Engineer: The target is fibronectin-binding protein from Rhodobacterales: MTHPFPTRREVLGSLLAAAVFAGAAAAQSISGSYRAEGRNPDGSTYSGTVQINDNGGVVEMNWQVGAQAYAGTGTRNGDVVWVDWGDTYPVVYVRMPSGELHGTWSNGRALERLIP

The starting antibody Fv is: VH: QVQLQESGPGLVKPSETLSLTCTVSGYSSIVQVFENWIRQPFGKGLEWMGYILGSTFTKFNPSLKNRVTISRDTSKNQFSLKLSSVTAADTAVYYCAREDRKEKKYYWGQGTTVTVSS VL: DIQMTQSPSSLSASVGDRVTITCRASQDVNGYLNWYQQKPGKAPKLLIYYADSLQSGVPSRFSGSGSGTDYTFTISSLQPEDIATYFCQQSYGTPYTFGGGTKLEIK

Analyst: All structures and outcomes here are computed rather than measured, with each edit's effect inferred from a modelled interface.

Engineer: Numbering sequentially along each chain, what do VH p.Ile30Phe and p.Arg101Tyr do?

Analyst: They are predicted to weaken binding greatly. VH Ile30 only grazes target Glu60 and Thr73, and VH Arg101 grazes target Gln68. The aromatic replacements leave no reliable pose, so contacts cannot explain the loss.

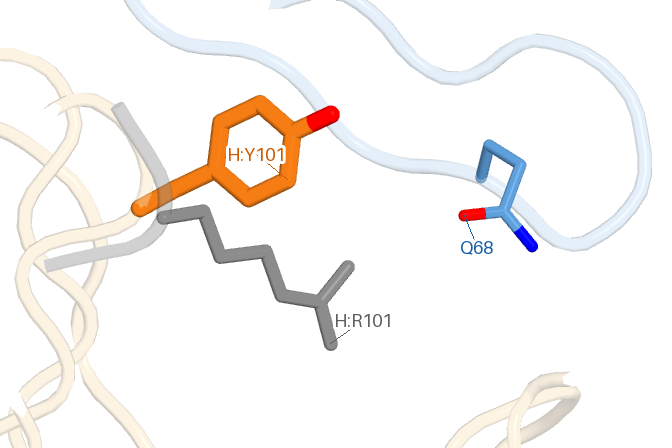
VH p.Arg101Tyr is overlaid on the earlier pose near target Gln68, with the old side chain gray, the new one orange and the target blue. Here and below, any dashes link polar atoms that lie close in one sampled model; some don't hold up in repeat predictions, and the text doesn't count them.

Engineer: What about VH p.Phe34Ile with p.Lys102Asn?

Analyst: Predicted affinity falls. VH Phe34 rests against target Ala69, a contact the smaller isoleucine loses. VH Asn102 keeps lysine's packing on target Gly86 and adds a backbone hydrogen bond there, but the pose shifts and VH Gln32 leaves target Tyr70 for Trp85. The new contacts apparently don't compensate.

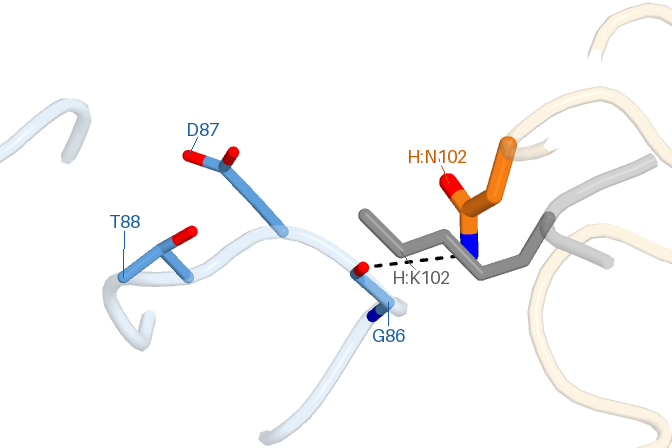
VH p.Lys102Asn is shown with target Gly86, Asp87 and Thr88.

Engineer: And VH p.Gln32Arg with p.Lys102Tyr?

Analyst: The pair is predicted to impair binding severely. Originally, VH Gln32 lies against target Tyr70 and hydrogen-bonds to the Ala71 backbone, while VH Lys102 meets target Gly86. Bulkier residues may not fit, but the new complex is too uncertain to tell.

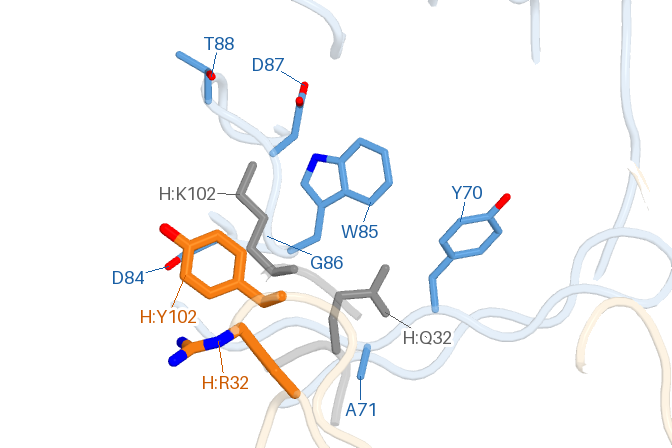
VH p.Gln32Arg and p.Lys102Tyr appear with target Tyr70, Ala71, Trp85 and Gly86.

Engineer: How does VH p.Gly54Ala fare with VL p.Tyr92Asp?

Analyst: Predicted affinity drops steeply. VH Gly54 hardly reaches target Ala71, whereas VL Tyr92 packs against target Ala67 and makes a backbone hydrogen bond with Gln68. Trading that ring for a small charged group could be costly, though no dependable pose emerges and either edit may contribute.

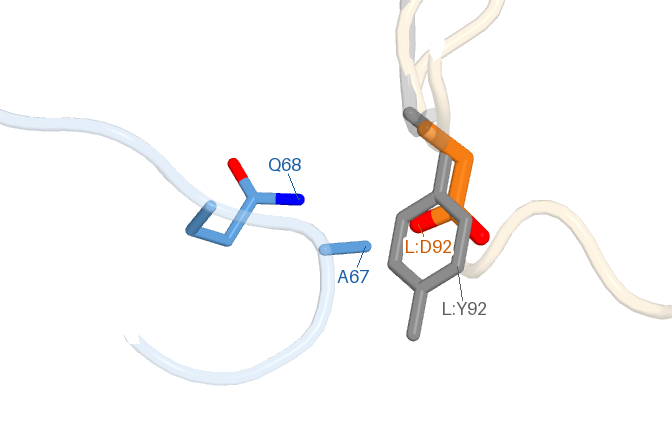
VL p.Tyr92Asp is overlaid on the earlier pose beside target Ala67 and Gln68.

Engineer: What happens with VH p.Gly54Leu and p.Lys59Asn?

Analyst: They are predicted to strengthen binding. Where glycine has no side chain, VH Leu54 spreads across target Glu60, Ala71, Gly72 and Thr73, plausibly burying exposed strand surface. VH position 59 loses its faint contact with target Gln64. The pose shifts: VH Thr56 hydrogen-bonds to target Asn53 and VH Phe57 reaches target Gln51, while VH Leu53 leaves target Ala69 and Tyr70. Both edits carry forward in the best design so far.

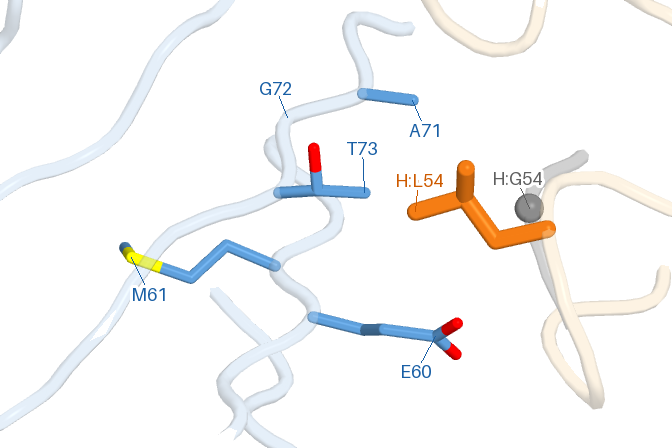
VH p.Gly54Leu is shown near target Glu60, Ala71, Gly72 and Thr73, with the old binder overlaid on the new pose.

Engineer: On that background, what do VL p.Gly31Asp and p.Gly93Ser do?

Analyst: Predicted affinity rises, and both are kept. VL position 31, in CDR-L1, has no stable target contact either way, and VL position 93, in CDR-L3, still just brushes target Ala67. Replacing glycines might stiffen the loops, but the contacts offer no explanation.

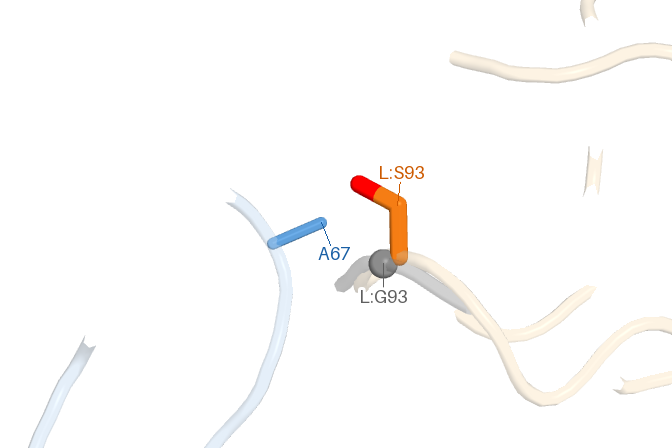
VL p.Gly93Ser appears beside target Ala67.

Engineer: Then VH p.Glu35Trp with p.Leu53Val?

Analyst: This candidate is predicted to improve binding and becomes the best design so far. Neither residue at VH position 35 holds a target contact. VH Leu53 packs against target Ala71, while the shorter valine only skims Ala71 and Asn62. VH Arg101 gains a hydrogen bond to the target Ala69 backbone, as VH Lys102 and VL Tyr32 loosen from target Gly86 and Gln68 respectively. The benefit may be indirect, through how the loops settle.

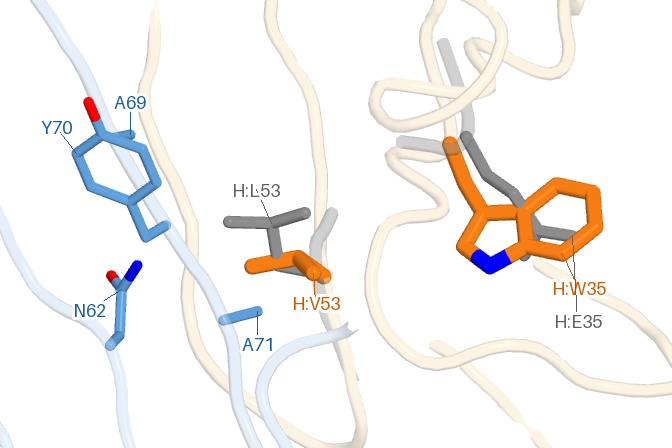
VH p.Leu53Val and p.Glu35Trp are shown with target Asn62, Ala69, Tyr70 and Ala71.

Engineer: What follows from VH p.Val53Gln and p.Phe57Tyr?

Analyst: Predicted affinity falls sharply. VH Val53 makes only light contact, but VH Phe57 covers target Gln51, Asn53, Glu60, Met61 and Asn62. Both replacements add polar groups that may be costly to bury, although there is no trustworthy pose to inspect.

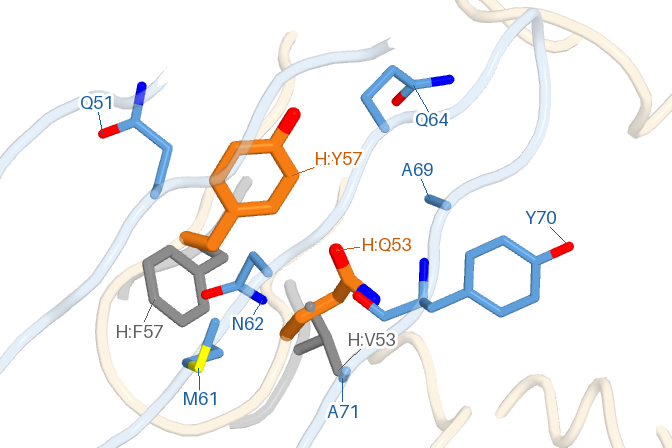
VH p.Phe57Tyr and p.Val53Gln appear with target Gln51, Met61, Asn62 and Ala71.

Engineer: Suppose VH p.Phe57Tyr comes with p.Arg101Ala instead?

Analyst: That is predicted to weaken binding substantially. VH Tyr57 hydrogen-bonds to the backbones of target Asn53 and Glu60, but its packing narrows to Gln51 and Asn62. VH Ala101 loses arginine's bond to target Ala69, and VH Leu54 slips off target Thr73. The new bonds seem not to repay those losses.

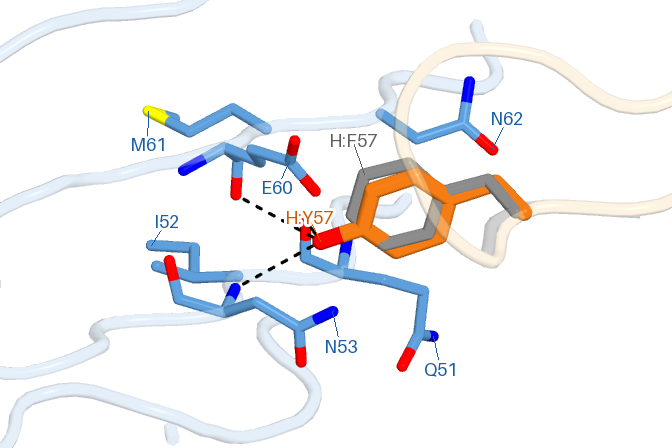
VH p.Phe57Tyr is shown among target Gln51, Asn53, Glu60 and Asn62.

Engineer: How about VH p.Val31His and p.Gln32Ala?

Analyst: Predicted affinity is essentially unchanged, so neither is adopted. VH Val31 and Gln32 both lean on target Trp85, and the glutamine hydrogen-bonds to the backbones of target Ala71 and Trp85. Afterwards, VH His31 grazes target Gly86 and VH Ala32 packs against target Ala71. This part of CDR-H1 seems tolerant, at least of this pair.

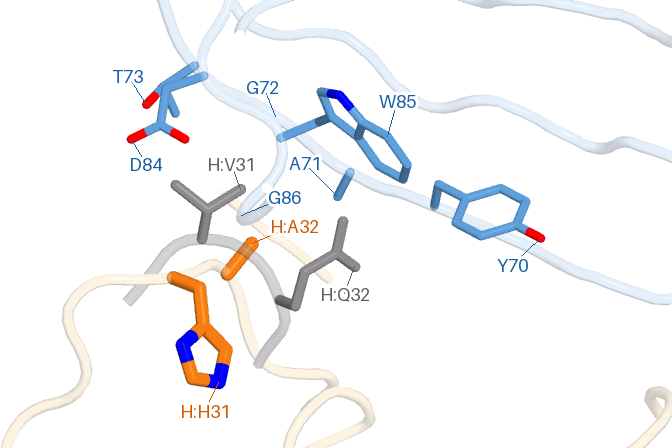
VH p.Gln32Ala and p.Val31His appear with target Ala71, Trp85 and Gly86.

Engineer: And VH p.Phe34Leu with VL p.Tyr32Met?

Analyst: They are predicted to impair binding heavily. Like isoleucine earlier, VH Leu34 loses target Ala69, suggesting that the ring supplies necessary reach. VL Met32 loses tyrosine's light touch on target Gln68, and VL Tyr92 also gives up its packing and hydrogen bond there.

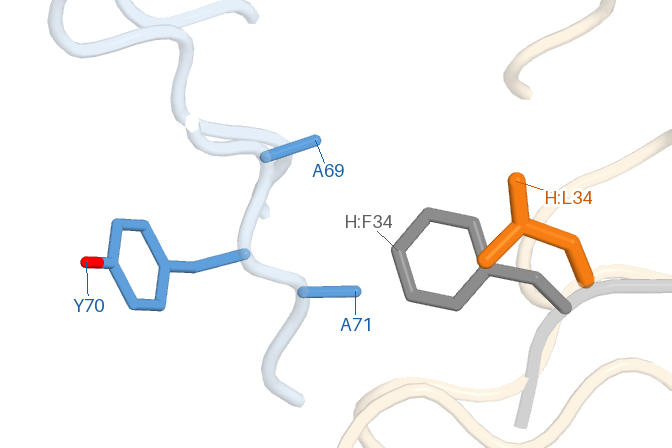
VH p.Phe34Leu is shown with target Ala69, Tyr70 and Ala71.

Engineer: What do VH p.Phe57Thr and p.Arg101Leu give?

Analyst: Predicted affinity plunges, and no credible pose remains. Threonine is probably too small to cover the target strands as VH Phe57 does, and leucine's side chain cannot hydrogen-bond to target Ala69, the partner of VH Arg101.

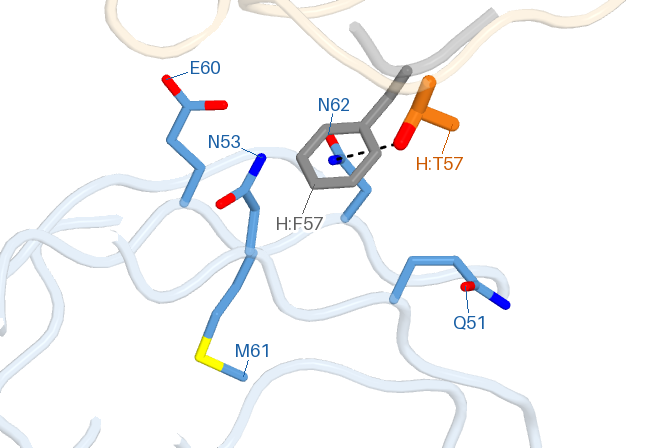
VH p.Phe57Thr appears with target Gln51, Asn53, Glu60, Met61 and Asn62.

Engineer: What about VH p.Tyr51Ile with p.Ser55His?

Analyst: The pair is predicted to weaken binding greatly. VH Tyr51 skims target Ala69, and VH Ser55 hydrogen-bonds to target Glu60 through both side chain and backbone. The pose changes, and neither replacement keeps a stable contact. Histidine may be too bulky for serine's close approach.

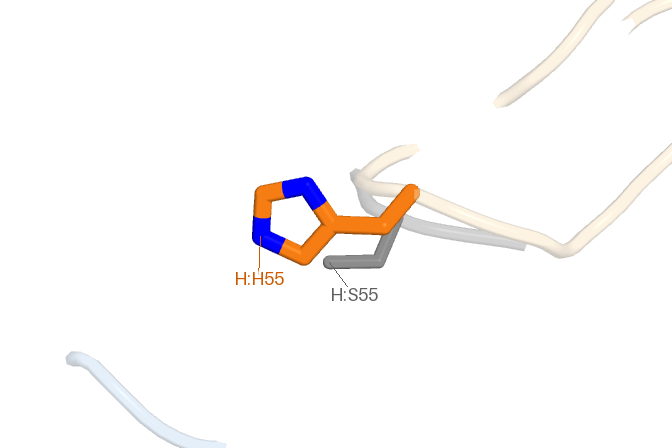
VH p.Ser55His is shown with the old binder overlaid on the new pose and no target residue near enough to draw.

Engineer: How do VH p.Tyr51Gln and VL p.Tyr92Phe fare?

Analyst: Predicted affinity declines. VH Gln51 loses the faint contact with target Ala69. VL Phe92 keeps target Ala67 but loses tyrosine's packing and backbone hydrogen bond with Gln68. Phenylalanine lacks only the hydroxyl, so a lost backbone bond suggests that the loop sits differently. VH Thr56 also trades its bond to target Asn53 for one to Glu60.

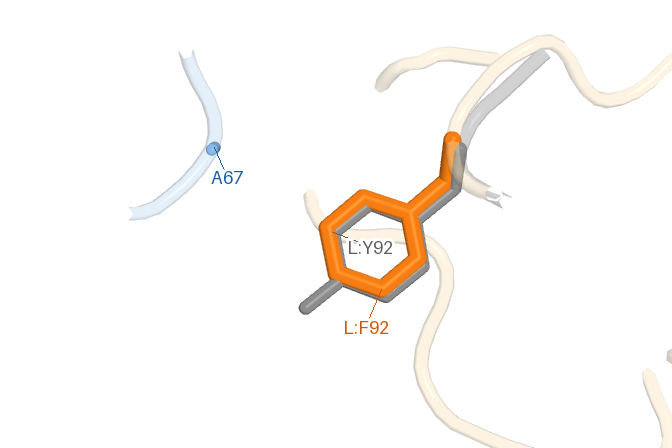
VL p.Tyr92Phe appears beside target Ala67, with the old binder overlaid on the new pose.

Engineer: And VH p.Phe57Tyr with p.Lys102Ser?

Analyst: They are predicted to impair binding severely. VH Tyr57 keeps most of phenylalanine's packing and adds hydrogen bonds to target Gln51, Asn53 and Glu60. However, VH Leu54 leaves target Thr73, VH Ser55 loses its backbone bond to target Glu60, and VH Ser102 loses lysine's slight contact with target Gly86. The hydroxyl may displace neighbouring CDR-H2 residues, though tyrosine never appears as a lone edit.

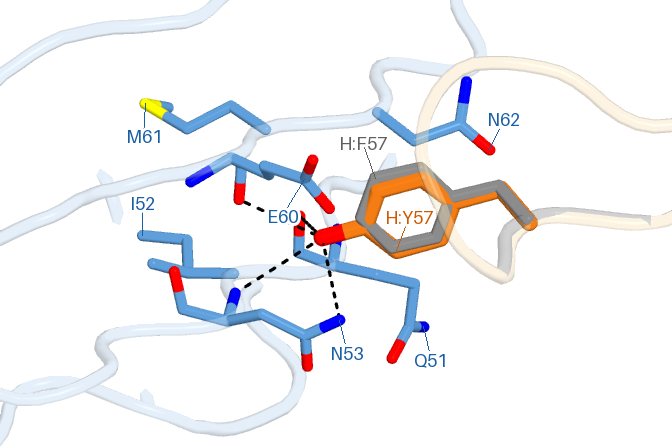
VH p.Phe57Tyr is shown with target Gln51, Asn53, Glu60 and Asn62, with the old binder overlaid on the new pose.

Engineer: Which design comes out best overall?

Analyst: The one with VH p.Glu35Trp, p.Leu53Val, p.Gly54Leu and p.Lys59Asn, plus VL p.Gly31Asp and p.Gly93Ser. Its modelled interface is confident, and its predicted affinity is far above the starting design's.

Its sequence is: VH: QVQLQESGPGLVKPSETLSLTCTVSGYSSIVQVFWNWIRQPFGKGLEWMGYIVLSTFTNFNPSLKNRVTISRDTSKNQFSLKLSSVTAADTAVYYCAREDRKEKKYYWGQGTTVTVSS VL: DIQMTQSPSSLSASVGDRVTITCRASQDVNDYLNWYQQKPGKAPKLLIYYADSLQSGVPSRFSGSGSGTDYTFTISSLQPEDIATYFCQQSYSTPYTFGGGTKLEIK

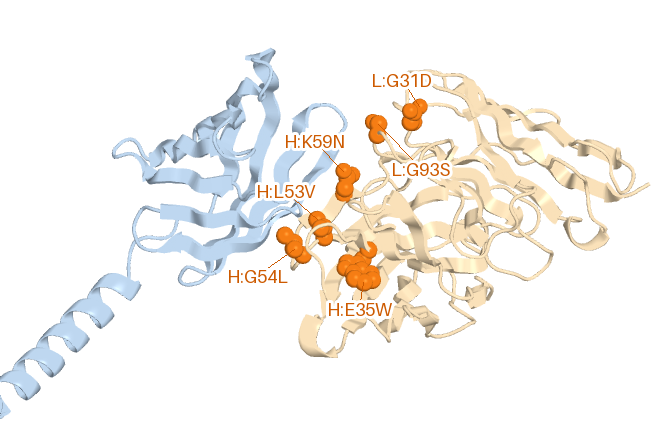
The whole final complex has the target pale blue, the binder pale orange and the side chains that differ from the start as orange spheres.

Engineer: So what does this target want from a binder?

Analyst: The predictions favor hydrophobic cover over its strands, supported by hydrogen bonds. In CDR-H2, that means VH Leu54 over target Glu60, Ala71 and Thr73, and VH Phe57 across target Gln51, Asn53 and Glu60 through Asn62. Between them, small polar VH Ser55 and Thr56 bond to target Glu60 and Asn53 respectively. Target Ala69 takes the ring of VH Phe34 and a backbone bond from VH Arg101, while VL Tyr92 holds target Ala67 and Gln68. VH positions 31 and 32, near target Trp85, look more negotiable.

The predictions disfavor shrinking those aromatics, enlarging VH Ser55, replacing VH Arg101, or swapping VH Phe57 for tyrosine, even when that adds hydrogen bonds. Because every candidate pairs its edits, each single-position preference remains an inference.